# An antibody Fv against the GIY-YIG domain of UvrC

The target is the GIY-YIG domain of UvrABC system protein C from Chlamydia trachomatis serovar A.

Target sequence: SSPGVYLMKDSQGTVLYVGKAKNLRNRLSSYLQKKGDSRKRIPFLMKKTTDIDTIVVSNETEAILLENNLIKKYQPRYNV

Starting Fv, each chain numbered sequentially: VH: QVQLQQSDAELVKPGASVKISCKASGYDITKSLMHWVKQKPEQGLEWIGYIYPIVDLIKYNEKFKGKATLTADKSSSTAYMQLNSLTSEDSAVYFCKMSIKGYWGQGTTLTVSS VL: DIVMTQSQKFMSTSLGNRVSVTCKASQNVGSSVAWFQQKPGQSPKTLIYSATYRASGVPDRFTGSGSGTDFTLTINNVQSEDLAEYFCQQKGLEPLTFGGGTKLEIK

Structure prediction before any mutation:
């Protein structure tokens, strides 16, 4: 497992959403599978996303702290 | 238009250090992971690490810890990679790569010759 | 470390043909794979990211497919400017790793 943070970005490089996961590979595969399946409703966020960056961390606590810091720094449109 | 301009080719002796620069124009490098990649002629590519200035995060491939040091100057939008204790195994072309839109620098050729 | 294997080091084809460059990961990397084109004497250029999405300015004759461990870059209607080396890269786990490359020659 690989806990971490991911940043969903549009074609202009704008950070649209910052999220954390206990397992980055599983979380990203789930999002990309949904994006690629024409039979499913695709959230507007997934339609706009053209690249995803990941940052692996040592544990969930570090992921939470990094996620919060990146949300404060980027103010992503799709985060609360 | 985003461009990544790297410093000129270097010819150095074993044991020396070099510092390769990568200057971004048209984009603020603090908003992107800036990766560094090594390529020997006719060989594959090796990921050295990245620097992510907005959160002061630096990650290295274990293979390059102690060999490479990544820094960035936010005011000049320039990333740097210093390579220490050079040997002939360090002779290669080194690229910076910005994760946003996948832009690559033009490469910096390093030749370590005794 | 995840090993990315491009078993075909060299491929030859003719103008207009369809070619497929394959890449196999030693572990499941989901869809976290990119493809790069490197022409002689030039820096790499990103063609495909997240396995299937074309980078800006990349012709639609380049398509990416696959997930998990098996990935393919398909070049339809091969053009003379496609003479290059093609690399895959996984971004699912650190360290990020590249395939060894596939050189495409045009007869």
């Amino acid at each position: 497992s690989s806990p971490g943070v991911y940043l969903m970005k549009d074609s202009q490089g704008t950070v649209l959403y910052v999220g954390k996961a206990k397992n980055l590979r599983n979380r990203l595969s789930s999002y990309l599978q949904k994006k690629g399946d024409s039979r499913k409703r695709i959230p507007f966020l997934m339609k706009k996303t053209t690249d995803i960056d990941t940052i692996v961390v040592s544990n969930e606590t570090e992921a939470i702290l990094l996620e919060n810091n990146l949300i404060k720094k980027y103010q992503p449109r799709y985060n609360v | 238009q985003v461009q990544l301009q790297q410093s000129d080719a270097e010819l150095v002796k074993p044991g020396a250090s070099v510092k390769i620069s990568c200057k971004a124009s048209g984009y603020d490098i603090t908003k992107s992971l800036m990766h560094w990649v090594k390529q020997k002629p006719e060989q594959g590519l090796e990921w050295i690490g990245y620097i992510y200035p907005i959160v002061d995060l630096i990650k290295y491939n274990e293979k390059f810890k102690g060999k490479a040091t990544l820094t960035a100057d936010k005011s000049s939008s320039t990333a740097y990679m210093q390579l220490n204790s050079l040997t002939s195994e360090d002779s290669a072309v080194y690229f910076c790569k910005m994760s946003i839109k996948g832009y690559w620098g033009q490469g910096t050729t390093l030749t370590v010759s005794s | 470390d995840i090993v990315m294997t491009q078993s075909q080091k060299f491929m030859s084809t003719s103008l207009g043909n369809r070619v497929s460059v394959t890449c196999k990961a030693s572990q499941n990397v989901g869809s976290s794979v990119a493809w790069f084109q490197q022409k002689p004497g030039q820096s790499p250029k990103t063609l495909i990211y997240s396995a299937t999405y074309r980078a800006s300015g990349v012709p639609d004759r380049f398509t990416g497919s696959g997930s998990g461990t098996d990935f393919t870059l398909t070049i339809n209607n091969v053009q003379s400017e496609d003479l290059a080396e093609y690399f895959c890269q996984q971004k699912g786990l650190e360290p990020l790793t590249f395939g060894g490359g596939t050189k495409l020659e045009i007869k």

All structures and binding effects here are predictions, not experimental findings.

## Around CDR-H2 and CDR-L2

The first candidate carries H:T30R and H:I54E, and is predicted to underperform the parent sequence, the best design so far. (H: and L: mark the binder's heavy and light chains; unprefixed residues are the target's.) H:T30 only grazes Y74, whereas H:I54 rests against helix residues K73 and Y74. The candidate has no reliable pose, but losing that nonpolar contact is a plausible cost.

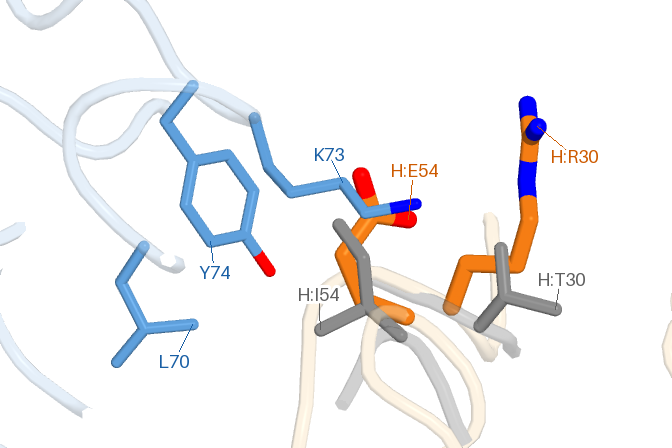
H:I54E and H:T30R near L70, K73 and Y74, with old side chains gray, new ones orange and target residues blue. Only one of the repeated predictions is pictured each time, with dashes for its possible hydrogen bonds; the text goes by what most predictions agree on, which may be fewer bonds.

With H:Y50N and L:S50T, modelled binding drops. In the parent sequence, H:Y50 brushes I55 and L:S50 sits against L32. One edit removes an aromatic ring and the other adds a methyl branch, but without a dependable pose neither can be singled out.

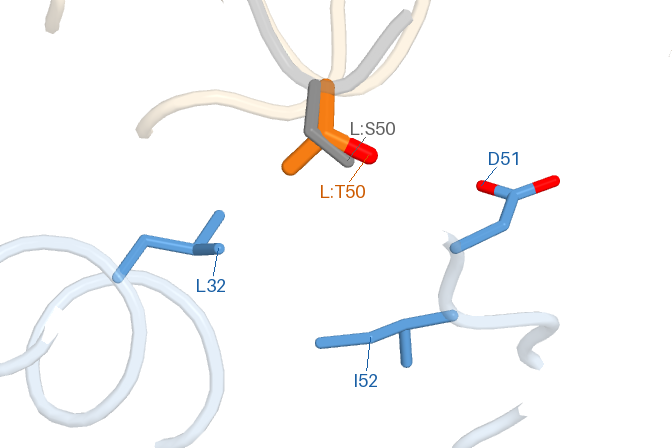
L:S50T, laid onto the parent sequence's pose, beside L32, D51 and I52.

For L:Y49D with L:Y53H, predicted affinity declines. Framework residue L:Y49 lies on T50 and hydrogen-bonds to its backbone, while L:Y53 leans on K35. No trustworthy pose emerges, though a short aspartate would probably struggle to replace tyrosine's reach and surface.

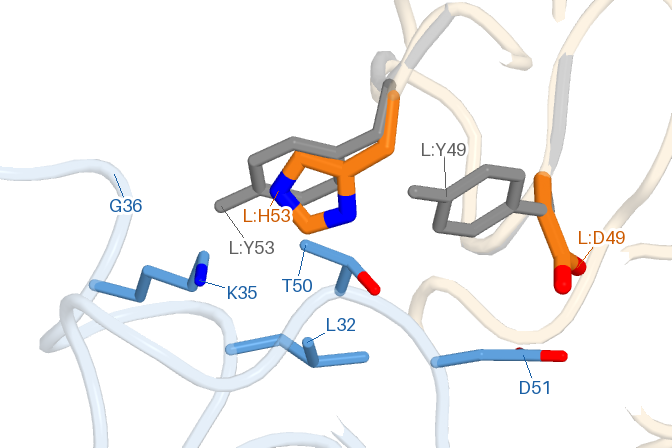
L:Y49D and L:Y53H, laid onto the parent sequence's pose, near L32, K35, T50 and D51.

H:V55I alone is expected to underperform the parent sequence. The valine nestles against L66 and L70, and the isoleucine candidate cannot be placed with confidence. Since the edit adds just one carbon, space against this helix may be tight.

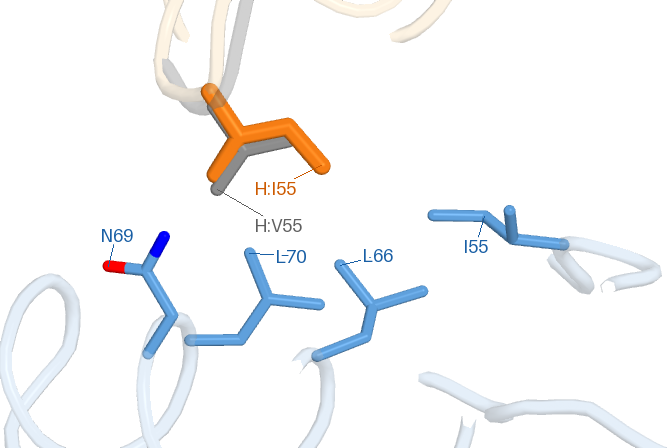
H:V55I beside I55, L66, N69 and L70.

H:I54W also lowers binding in the model and leaves the pose uncertain. Tryptophan is hydrophobic, like the isoleucine lying on K73 and Y74, but much broader and more rigid. Hydrophobicity alone does not appear to be enough here.

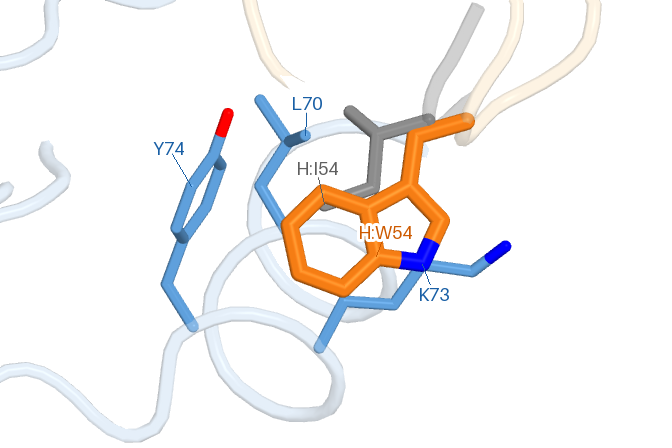
H:I54W near L70, K73 and Y74.

## The T50–V56 strand and the flanking helices

Pairing H:L33M with L:S32L brings a large improvement in predicted affinity. H:L33 touches D53, and the longer, flexible methionine reaches I55 as well. L:S32 scarcely meets L28, whereas leucine packs against it.

Elsewhere, L:K91 gains a salt bridge to D51 and a backbone hydrogen bond to T54, and H:S99 gains a backbone hydrogen bond to K9. Fuller nonpolar packing may seat the Fv better, though the edits' contributions cannot be separated. This candidate becomes the parent sequence.

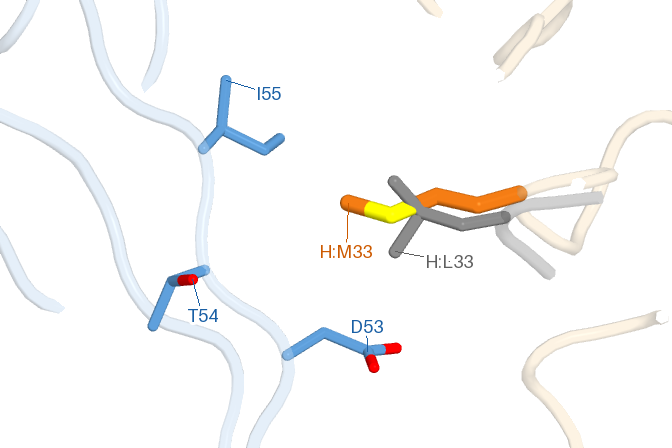
H:L33M beside D53, T54 and I55.

The candidate with H:I54P and L:S31A is predicted to fall short of the new parent sequence. Proline keeps the packing on K73 and Y74 and adds a backbone hydrogen bond to K73. L:A31 trades serine's contact with L32 for packing and a backbone bond at S29.

Although L:Y53 and L:L32 also gain contacts, H:V55 leaves L66, and the backbone bonds from H:K31 to Y74 and H:S99 to K9 disappear. These heavy-chain losses may outweigh the gains, so the edits are dropped.

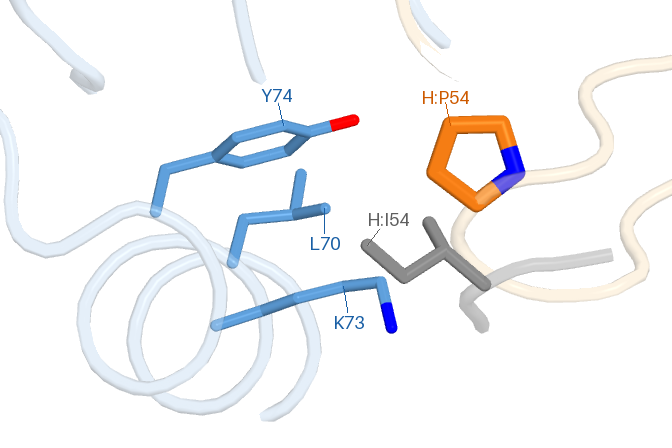
H:I54P near L70, K73 and Y74.

With H:I54K and H:V55I, modelled binding falls sharply. H:K54 stays on Y74 but exchanges packing on K73 for a backbone hydrogen bond, placing a positive charge near that lysine. H:I55 shifts from L66 and L70 to L70 and K73. The backbone bonds from H:S99 to K9 and L:K91 to T54 also vanish, suggesting a disturbance that spreads beyond the helix.

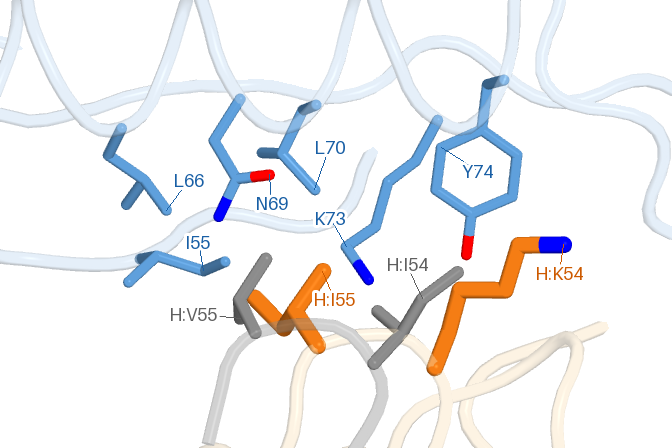
H:V55I and H:I54K near L66, N69, L70, K73 and Y74.

For H:I100T with L:G30V, predicted affinity improves greatly. In CDR-H3, threonine preserves isoleucine's contact with G13 and adds a hydrogen bond to K9. In CDR-L1, glycine barely reaches S29, whereas valine packs against R25, L28 and L32, plausibly covering a helix face that was underused.

H:V55 also gains N69 and L:S50 bonds to D51, while L:L32 leaves L28 and H:S99 loses its backbone bond to K9. Neither edit is tested alone, and both enter the parent sequence.

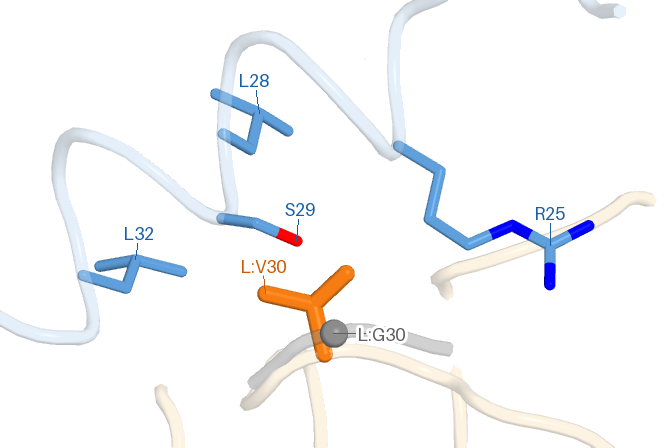
L:G30V beside R25, L28, S29 and L32.

## The light-chain loops and the heavy-chain packing

A candidate with L:S31L and L:Y53F is expected to perform much like the parent sequence, and is not kept. Leucine turns a glancing contact with L32 into packing, and phenylalanine rests on T50 just as tyrosine does. Unless the effects cancel, neither the extra bulk nor the missing hydroxyl matters much.

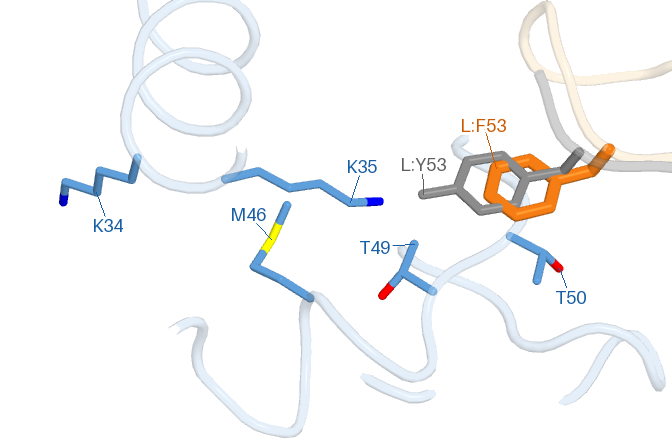
L:Y53F near K34, K35, T49 and T50.

With H:Y52Q and L:V30Y, binding drops steeply in the model. H:Y52 spans I55, L70 and Y74 and hydrogen-bonds to Y74; glutamine retains the bond but none of the packing. L:Y30 keeps valine's partners, adds S29 and hydrogen-bonds to R25, although L:N28 stops packing on R25. The lost heavy-chain ring is the likelier cause, but crowding by the new tyrosine cannot be excluded.

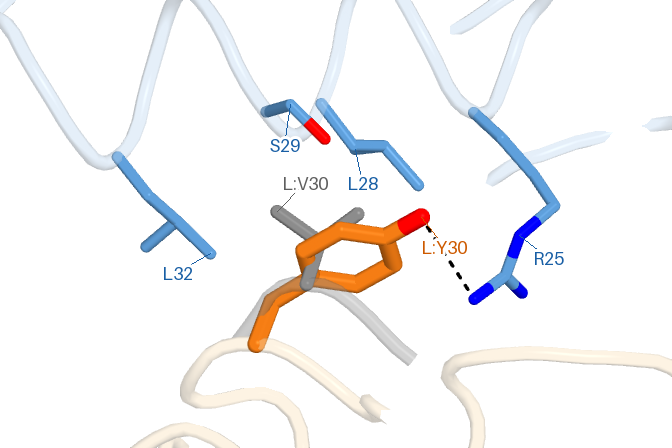
L:V30Y beside R25, L28, S29 and L32.

L:K91Y leaves predicted affinity about level, so the lysine stays. It forms salt bridges with D51 and D53 and a hydrogen bond to the I52 backbone, whereas tyrosine packs on and hydrogen-bonds to D51. Charged groups pay a price for leaving water, which may explain why a neutral substitute can match these salt bridges.

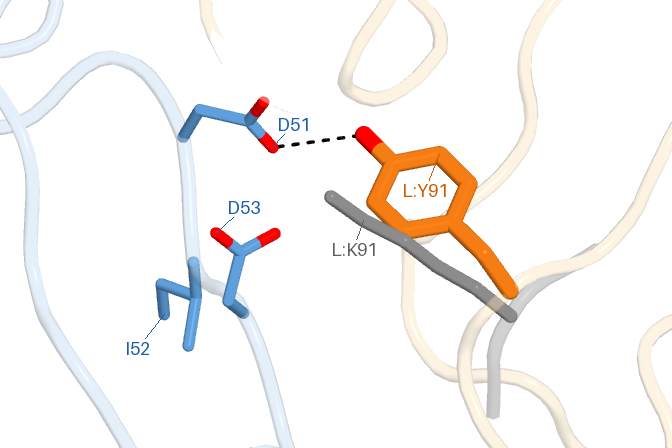
L:K91Y beside D51, I52 and D53.

The combination of H:M33L and H:V55I is predicted to underperform the parent sequence. Returning to leucine keeps D53 but gives up I55. H:I55 holds only L70, where valine also meets L66 and N69, so the larger side chain makes less contact. Because H:V55I is already unfavorable alone, this result does not establish methionine's own worth.

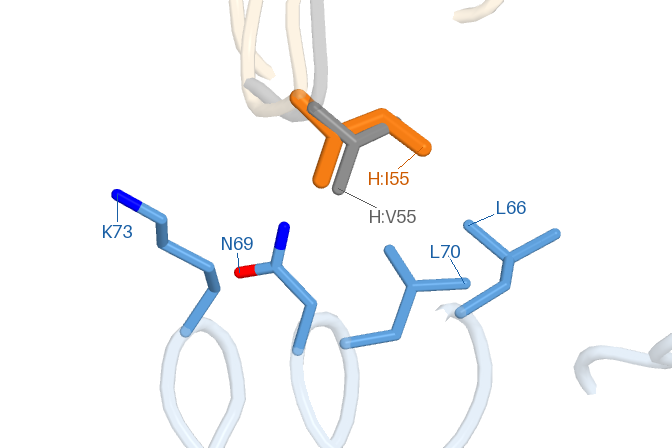
H:V55I near L66, N69, L70 and K73.

With L:N28G and L:S31R, modelled binding holds steady and the parent sequence stands. Glycine gives up most of asparagine's contact with R25, while arginine packs on L32, which serine only skims. The changes may offset each other, or both positions may simply be tolerant.

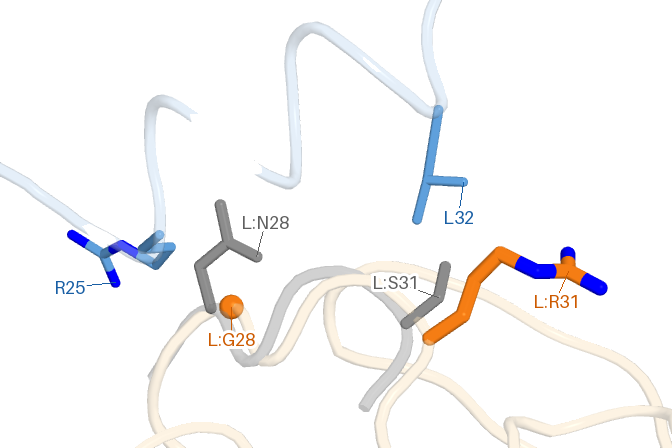
L:N28G and L:S31R near R25 and L32.

H:L57Y shows no real departure in predicted affinity and is not adopted. Tyrosine keeps leucine's contact with I55, extends to L66 and hydrogen-bonds to E62. The contacts do not explain why these additions bring no benefit.

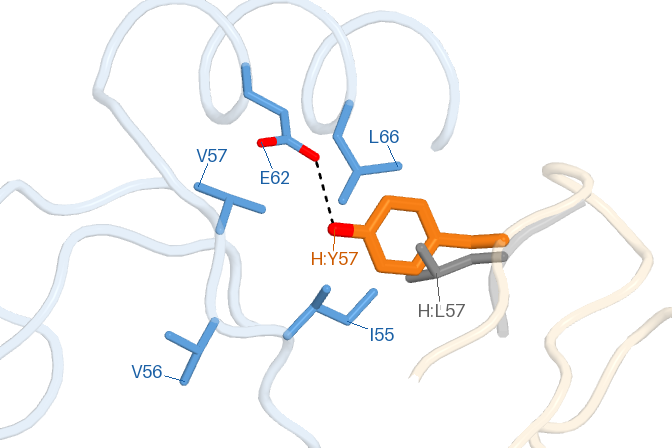
H:L57Y near I55, V56, E62 and L66.

The L:G92L candidate is predicted to outperform the parent sequence. This CDR-L3 glycine has no lasting target contact, whereas leucine packs on R25 and makes a backbone hydrogen bond to T54. Nearby, L:L93 gains L24 and L:E94 bonds to the V56 backbone.

Hydrogen bonds from H:T100 to K9, L:S50 to D51 and L:K91 to the I52 backbone are lost. Closer seating of CDR-L3 against helix and strand apparently more than compensates, and the edit is kept.

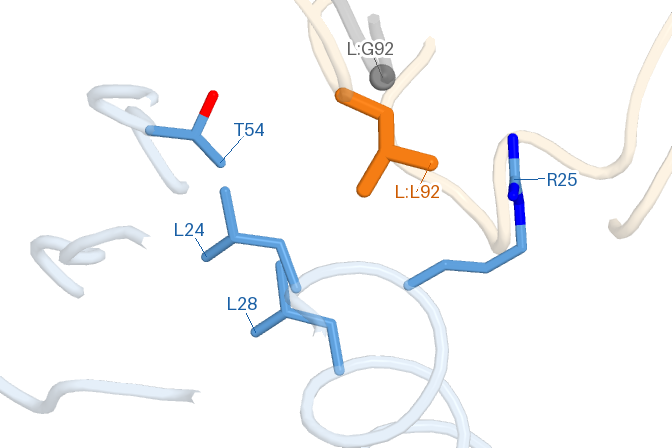
L:G92L beside L24, R25, L28 and T54.

## The whole interface

The best design carries H:L33M, H:I100T, L:G30V, L:S32L and L:G92L. It has a confidently modelled interface and is predicted to bind far better than the starting Fv.

Final sequence: VH: QVQLQQSDAELVKPGASVKISCKASGYDITKSMMHWVKQKPEQGLEWIGYIYPIVDLIKYNEKFKGKATLTADKSSSTAYMQLNSLTSEDSAVYFCKMSTKGYWGQGTTLTVSS VL: DIVMTQSQKFMSTSLGNRVSVTCKASQNVVSLVAWFQQKPGQSPKTLIYSATYRASGVPDRFTGSGSGTDFTLTINNVQSEDLAEYFCQQKLLEPLTFGGGTKLEIK

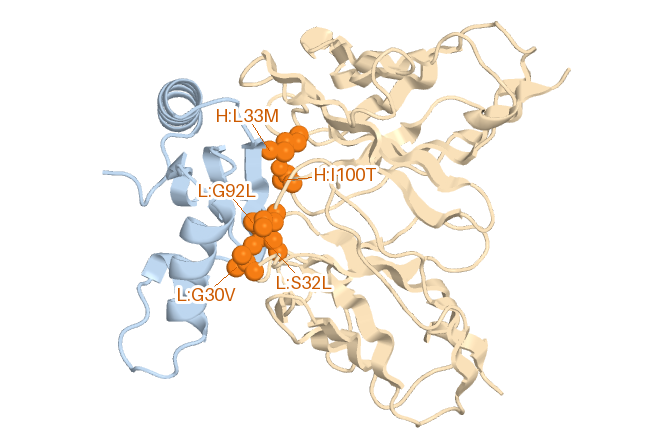
The final complex, with the target pale blue, the binder pale orange and side chains that differ from the start as orange spheres.

On the L66–Y74 helix, the predictions favor a close nonpolar fit: an aromatic ring at H:52 bridging I55, L70 and Y74, isoleucine at H:54 and valine at H:55. Every candidate that alters these positions is predicted to bind less well, with single edits supporting the case against H:I54W and H:V55I.

On the helix bearing R25, they favor aliphatic side chains in place of glycine. The evidence is clearest for leucine at L:92, while valine at L:30 succeeds alongside threonine at H:100, near G13.

Along the strand, the favored design has methionine at H:33 over D53 and I55, leucine at L:32 against I52, and CDR-L3 hydrogen bonds to T54 and V56. Either lysine or tyrosine at L:91 can serve D51.

The predictions argue against adding bulk or charge at H:54, enlarging H:55, or replacing L:Y49 and L:Y53 together with smaller polar residues. Extra contacts from L:31 or H:57 bring no clear computed gain.